Interviewer: The target is a thioredoxin family protein from Actinomycetota: MSTQVTIQYFDGCPSWTLALENLEAAAREVGVQLEVTEQLVETSEDAERLGFVGSPTILLGGTDPFAPSEPRPALACRLFETPRGPSGSPTVAQLVTALRSAQSTPSG

The starting minibinder is: MTEDQILFYFAEFGDRHGRVPMERFREIARENGISLREAQRYWERAQRLLAQDPRRFRRLRRRFRRQFARRLA

Here is the predicted structure of the unmutated complex.
């Protein structure tokens, strides 16, 4: 099975490749293949149009599993809450949970 | 900027705005001769400061808030 993934990032973001590495490890654990699209976000106008809440953003099937409750689009740096504190990427375990939820939860 | 000033800037900016715009993140890195990865480590430390050490954050705020008022607006 294949999961559509978009990774949105700004140029020079220090964390987006770590996020991709963690996502690949999570996909291996879940047993899914990823189809990854890398999407560079260059301007604040593009960020607003895309609903980009910061770099990196990981969309699973078009949906951000880590979306804040009041998302505000911005060309900005993002941190994820993890058990070890704030980080530039979700953990592998968090991404495993997100991938499993994306496989079993219909939109709605 | 000293380490405490960078830490305060990111913590206060994050407290007010939720995150740091790319341009401000790059500006801090450039001004202080640090890499974007090093700047991100300060941002992570700032978020831990906000969550876990509010007394230290209040002390830094008293010391630096007026100095950085325009930059934090």
């Amino acid at each position: 099975m294949s999961t559509q993934v978009t990774i949105q990032y700004f140029d020079g973001c220090p964390s987006w490749t770590l996020a991709l590495e963690n996502l690949e490890a999570a996909a291996r654990e879940v047993g899914v293949q990823l189809e990854v699209t890398e999407q560079l976000v260059e301007t604040s106008e593009d960020a607003e149009r895309l609903g980009f809440v910061g770099s990196p953003t990981i969309l699973l099937g078009g949906t951000d599993p880590f979306a804040p409750s009041e998302p505000r689009p911005a060309l900005a740096c993002r941190l994820f809450e993890t058990p070890r504190g704030p980080s530039g990427s979700p953990t592998v375990a968090q991404l495993v949970t997100a991938l499993r939820s994306a496989q079993s939860t219909p939109s709605g | 900027m000293t380490e405490d000033q960078i830490l305060f800037y990111f913590a206060e900016f994050g407290d007010r705005h939720g995150r740091v715009p790319m341009e401000r993140f790059r500006e801090i890195a450039r001004e202080n001769g640090i890499s974007l990865r090093e700047a991100q480590r300060y941002w992570e430390r700032a978020q831990r400061l906000l969550a876990q050490d509010p007394r230290r954050f209040r002390r830094l705020r008293r010391r630096f808030r007026r100095q950085f008022a325009r930059r934090l607006a």

Designer: All structures and binding effects here are computed predictions, not laboratory measurements.

Interviewer: Binder Arg26, in helix 2, hydrogen-bonds to target Asp11's backbone. After Arg26→Thr, does the design bind more or less avidly?

Designer: Apparently neither; predicted binding looks unchanged. Thr26 makes no lasting contact, and binder Gln40 loses its hydrogen bond to target Ser15, so both bonds seem dispensable. The start remains the parent.

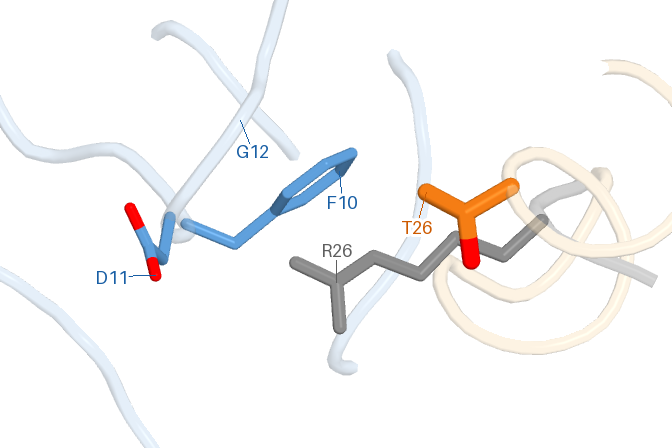
Arg26→Thr near target Phe10, Asp11 and Gly12, with the old side chain gray, the new orange and target residues blue. Here and below, any dashes link polar atoms that lie close in one sampled model; a bond that most other predictions lack is treated as absent in the text.

Interviewer: Binder Arg37, in helix 3, grazes target Pro14. Is binding better after Arg37→Phe?

Designer: Not better; about unchanged in the model. The ring also only grazes Pro14, and the binder's Gln40 bond disappears again. The parent stays.

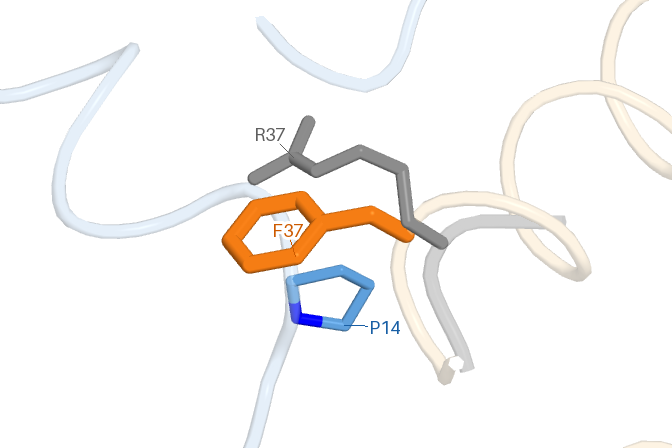
Arg37→Phe beside target Pro14.

Interviewer: The binder's strand residue Val20 pairs backbones with target Cys77. In helix 3, Trp43 touches target Cys77 and Leu79, and Glu44 touches target Ser87. Does Val20→Asn + Trp43→Phe + Glu44→Ala render the binder less effective?

Designer: Yes, predictions say less effective, so none is kept. No reliable pose emerges, and no single edit can be blamed.

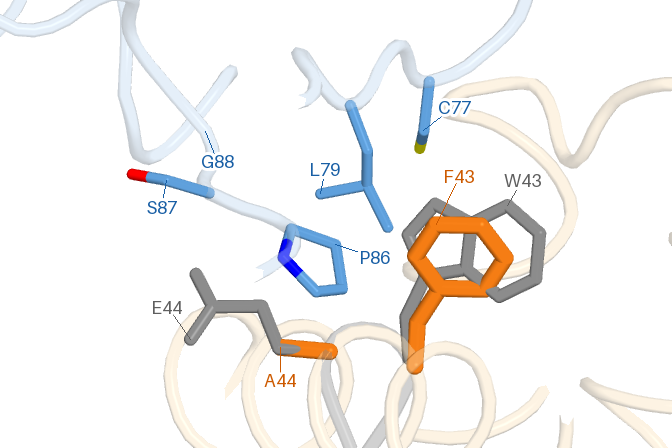
Trp43→Phe + Glu44→Ala overlaid on the parent's pose, near target Cys77, Leu79 and Ser87.

Interviewer: Binder Met22, in helix 2, rests on target Phe10 and Leu75, pairing backbones with the latter. Is binding more or less avid after Met22→Leu?

Designer: Neither, by prediction. Leucine keeps those contacts, suggesting another hydrophobic side chain serves. Binder Glu44 gains target Leu79, while binder Gln40 loses its bond. The parent stays.

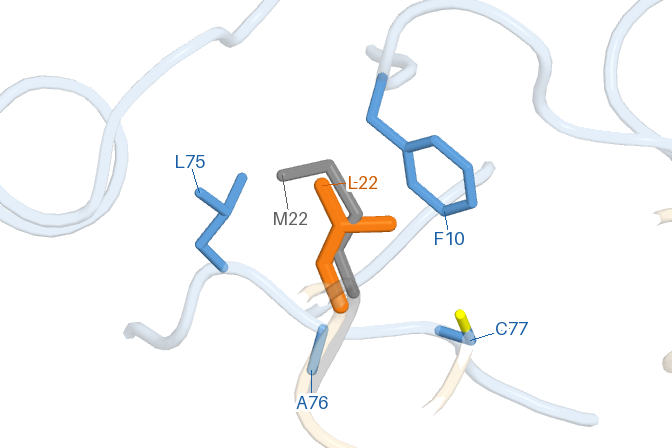
Met22→Leu beside target Phe10 and Leu75.

Interviewer: Pro21, in the binder's strand, brushes target Leu75 and Ala76. Is binding better after Pro21→Asp, or not?

Designer: Far better, yes, as modelled, and this becomes the parent. Asp21 settles against target Ala76, the pose shifts, and binder Gly18 gains a backbone hydrogen bond with target Leu79. Binder Phe25, Arg26 and Leu36 release target Pro14, Asp11 and Gly12, respectively. Proline restricts the backbone, so removing it plausibly lets the strand pair further.

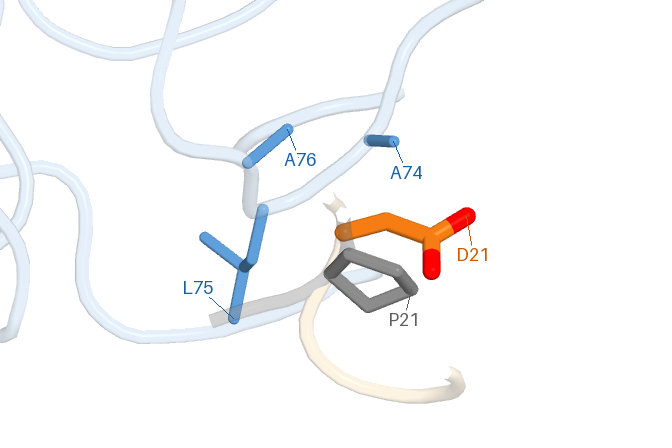
Pro21→Asp beside target Ala74, Leu75 and Ala76.

Interviewer: Binder Gln40, in helix 3, now just skims target Gly12. Does Gln40→Phe make the binder less effective?

Designer: Yes, far less in the prediction, so the parent stays. There is no trustworthy pose to explain why.

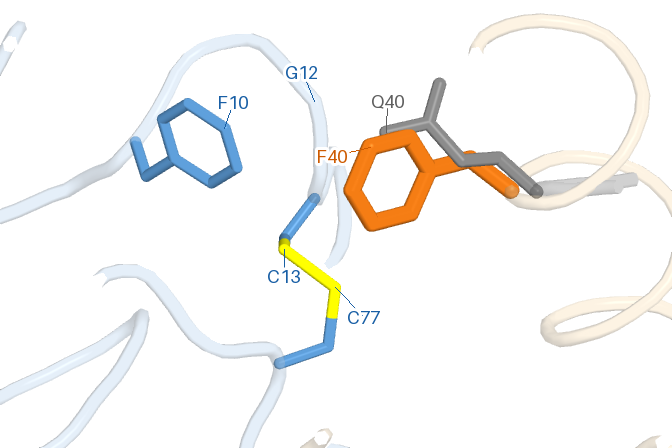
Gln40→Phe overlaid on the parent's pose, near target Phe10, Gly12, Cys13 and Cys77.

Interviewer: Binder Trp43 lies against target Cys77 and Leu79. After Trp43→Leu, does the design bind more or less avidly?

Designer: Far less avidly, the model suggests, with no dependable pose. Leucine may be a poor substitute for the broad, flat ring. Trp43 stays.

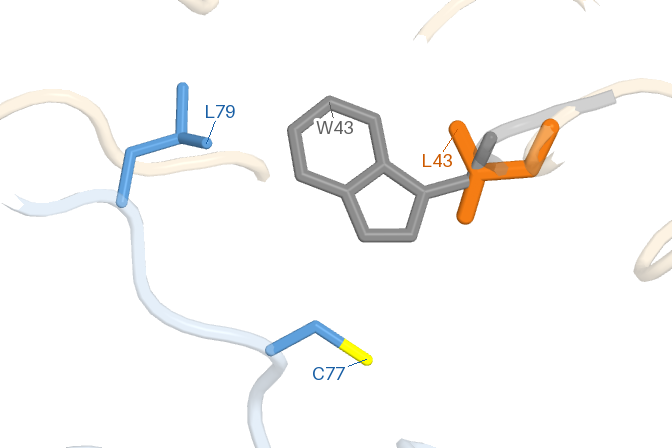
Trp43→Leu overlaid on the parent's pose, near target Cys77 and Leu79.

Interviewer: Back at binder Gln40, skimming target Gly12, is binding better after Gln40→Val?

Designer: No, it's predicted to be far worse, and is dropped. The placement is uncertain, so contacts offer no explanation.

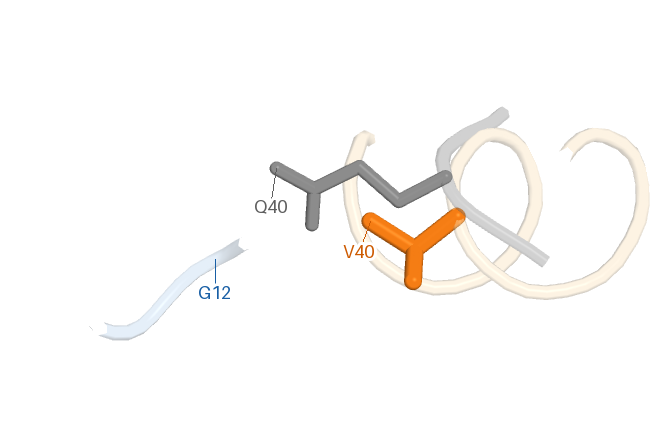
Gln40→Val overlaid on the parent's pose, near target Gly12.

Interviewer: Binder Asp15, in helix 1, sits near target Glu81, also negative. Does Asp15→Leu render the binder less effective?

Designer: No, more effective by prediction, making this the parent. Leu15 nestles against target Leu79 and Pro86, probably replacing charge repulsion with hydrophobic contact.

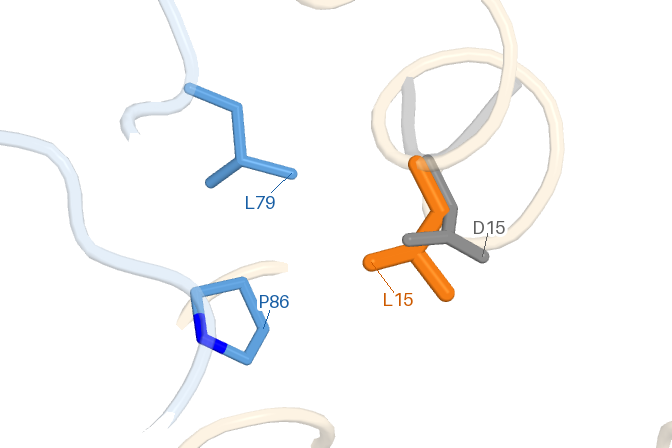
Asp15→Leu beside target Leu79 and Pro86.

Interviewer: Alongside that leucine, the binder's strand residue Arg19 hydrogen-bonds to the target backbone at Val53 and Arg72 and touches Ala76. Binder Gln40 still skims target Gly12. Is binding more or less avid after Leu15→Lys + Arg19→Glu + Gln40→Ser?

Designer: Far less avid, as computed, with no credible pose, so the parent stays. Lysine may suit the hydrophobic patch poorly, and glutamate cannot donate arginine's hydrogen bonds, but the three effects aren't separable.

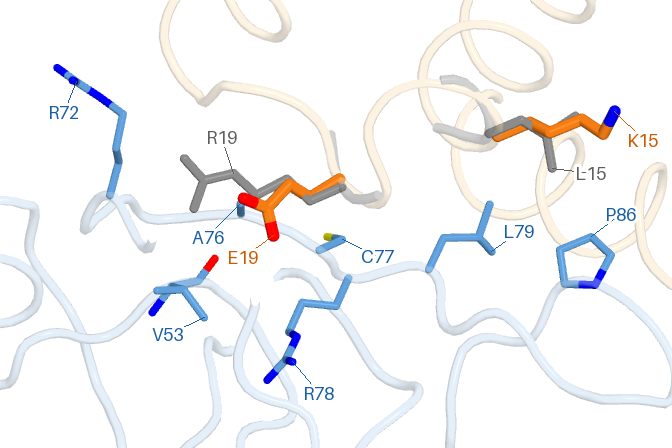
Leu15→Lys + Arg19→Glu overlaid on the parent's pose, near target Val53, Arg72, Leu79 and Pro86.

Interviewer: On this Leu15 parent, with binder Gln40 hardly reaching target Gly12, is binding better after Gln40→Phe?

Designer: Better, yes, in the model, and it is carried forward. The ring meets target Phe10 and Gly12, probably burying nonpolar surface, while binder Asp21 eases off target Ala76. The same edit fares far worse with binder Asp15, so Leu15 may steady a pose that accommodates the ring.

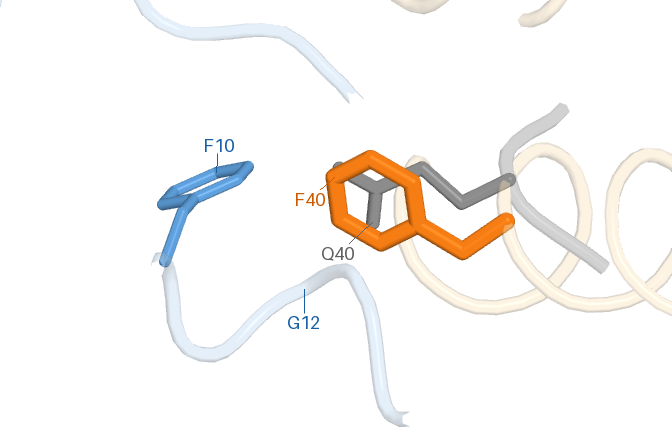
Gln40→Phe beside target Phe10 and Gly12.

Interviewer: Binder Gly14, in helix 1, brushes target Leu79. Does Gly14→Leu make the binder less effective?

Designer: Yes, far less, predictions indicate, so Gly14 stays. Leu14 contacts target Leu79, but binder Leu15 and Trp43 both lose it, which suggests crowding. Trp43 gains target Cys13 and binder Gln47 bonds to target Gly88's backbone, evidently without compensating.

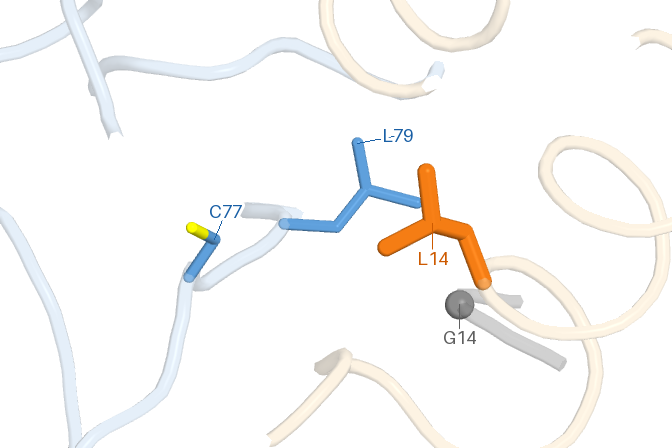
Gly14→Leu beside target Cys77 and Leu79.

Interviewer: Binder Met22 still rests on target Phe10 and Leu75. After Met22→Val, does the design bind more or less avidly?

Designer: Apparently neither; computed binding is similar, and the parent stays. Valine seems large enough to keep both contacts, and the backbone bond survives. Binder Arg19 gains target Arg78, and binder Phe40 gains target Cys77.

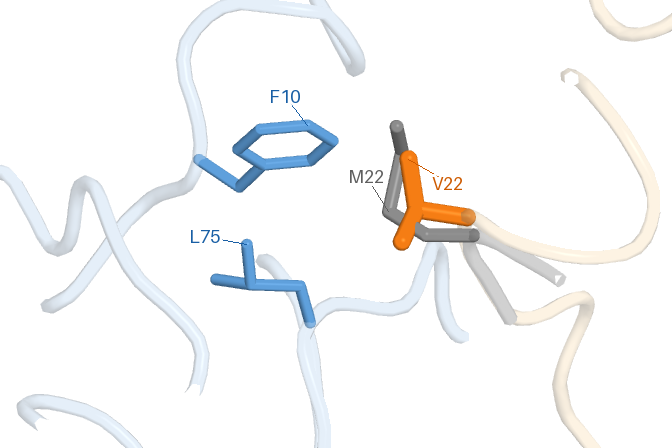
Met22→Val beside target Phe10 and Leu75.

Interviewer: Binder Trp43 still covers target Cys77 and Leu79. Is binding better after Trp43→Ala, or not?

Designer: No, it's expected to be worse. Alanine has no stable contact, presumably being too short. Binder Arg37 gains a salt bridge with target Asp11, and binder Gln47 reaches target Leu79 and Arg78's backbone, but that seems insufficient. Trp43 stays.

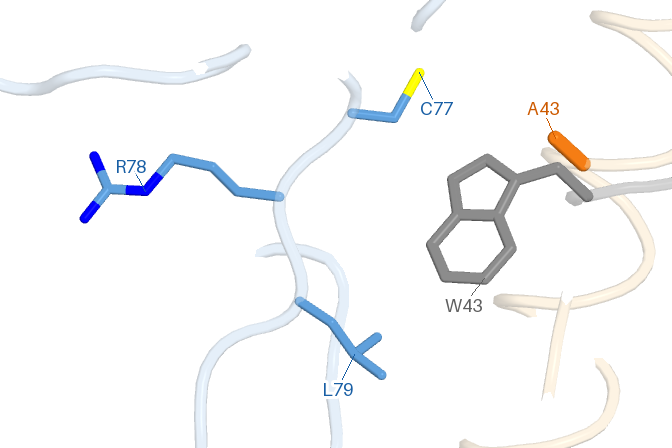
Trp43→Ala beside target Cys77, Arg78 and Leu79.

Interviewer: Binder Asp21 now only grazes target Leu75 and Ala76. Does Asp21→Glu render the binder less effective?

Designer: No, about equally effective as modelled. Glu21 reaches target Ala76 and binder Arg19 gains target Arg78, but avoiding proline may matter more than length here. The parent stays.

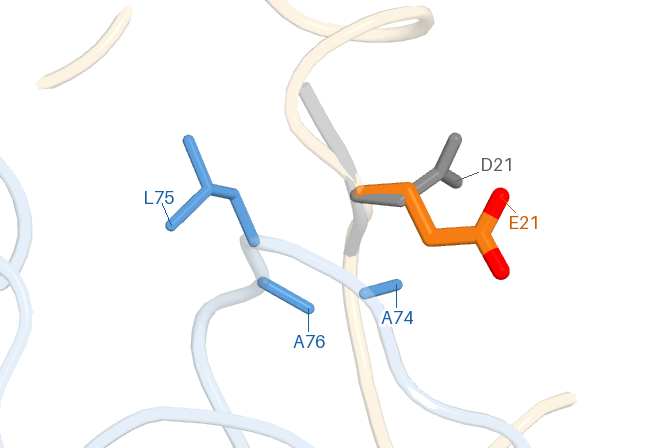
Asp21→Glu beside target Ala74, Leu75 and Ala76.

Interviewer: Binder Leu15 touches target Leu79 and Pro86. Is binding more or less avid after Leu15→Trp?

Designer: Less avid, the prediction suggests. Trp15 keeps only target Pro86, which binder Leu50 loses. The ring is probably too bulky, and Leu15 stays.

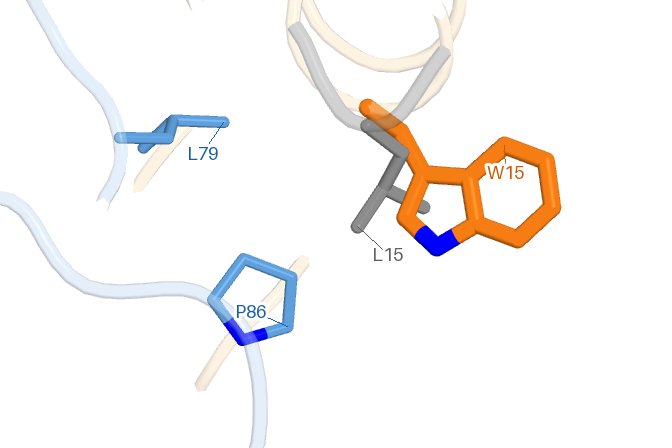
Leu15→Trp beside target Leu79 and Pro86.

Interviewer: Binder Phe40 lies against target Phe10 and Gly12. Is binding better after Phe40→Leu?

Designer: Not better; essentially unchanged by prediction. Leucine keeps only target Gly12, while binder Arg19 gains target Arg78, so an aromatic ring seems optional. The parent stays.

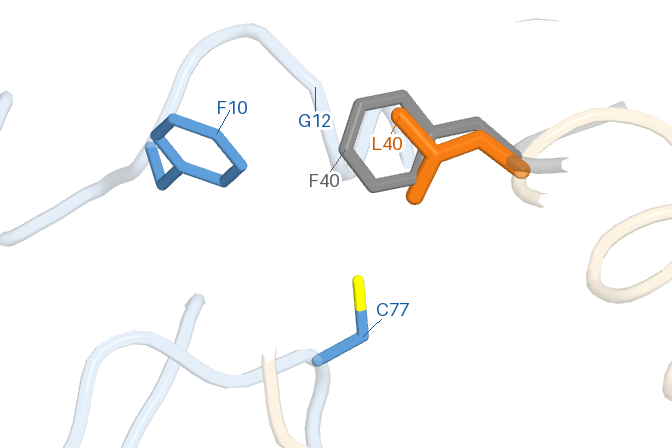
Phe40→Leu beside target Phe10, Gly12 and Cys77.

Interviewer: Binder Met22 touches target Phe10 and Leu75, and binder Glu44 now touches target Pro14. Gln47, in the binder's helix 3, brushes target Ser15, Arg78, Leu79, Ser87 and Gly88. Does Met22→Val + Glu44→Ala + Gln47→Leu make the binder less effective?

Designer: No, more effective in the model, and all three are kept. Val22 preserves methionine's contacts, Ala44 has no steady partner, and Leu47 settles on target Gly88. Binder Phe40 gains target Cys77, and binder Leu50 gains target Leu79. Helix 3 may fit more snugly. Met22→Val alone looks neutral, but no single edit can take the credit.

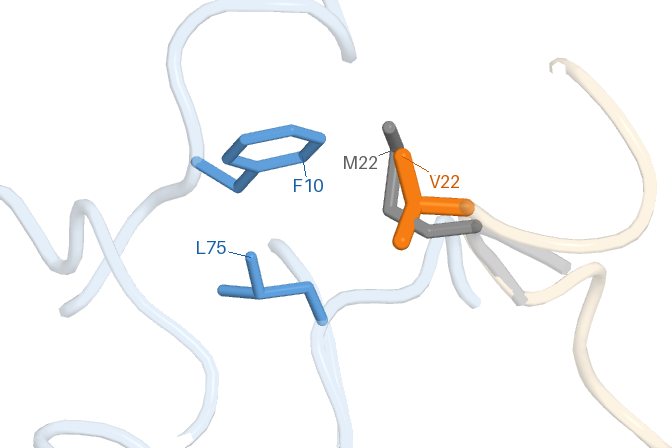
Met22→Val, one of the combined edits, beside target Phe10 and Leu75.

Interviewer: Which design ranks highest overall?

Designer: That one, predicted to bind far better than the start: MTEDQILFYFAEFGLRHGRVDVERFREIARENGISLREAFRYWARALRLLAQDPRRFRRLRRRFRRQFARRLA

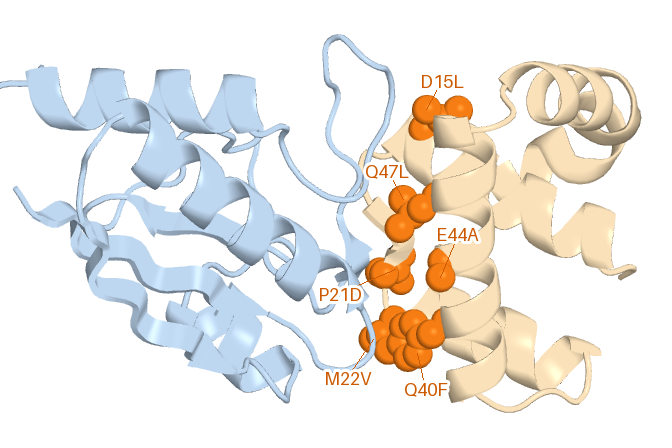
The final complex, with the target pale blue, the binder pale orange and side chains differing from the start as orange spheres.

Interviewer: What does this target want from a binder?

Designer: The predictions favor backbone pairing from binder Gly18, Val20 and Val22 to target Leu79, Cys77 and Leu75, with binder Arg19 bonding to the target backbone at Val53 and Arg72. Binder position 21 accepts aspartate or glutamate, and 22 accepts methionine, leucine or valine.

Around that strand, they favor fitted hydrophobic side chains: binder Trp43 over target Cys77 and Leu79, and binder Leu15 and Leu50 on target Leu79 and Pro86. Once Leu15 is present, phenylalanine or leucine suits binder position 40, against target Gly12. Binder Ala44 and Leu47 are supported only together with Val22.

In the binder, they disfavor proline at 21, leucine in place of Gly14, aspartate or tryptophan at 15, and shrinking Trp43.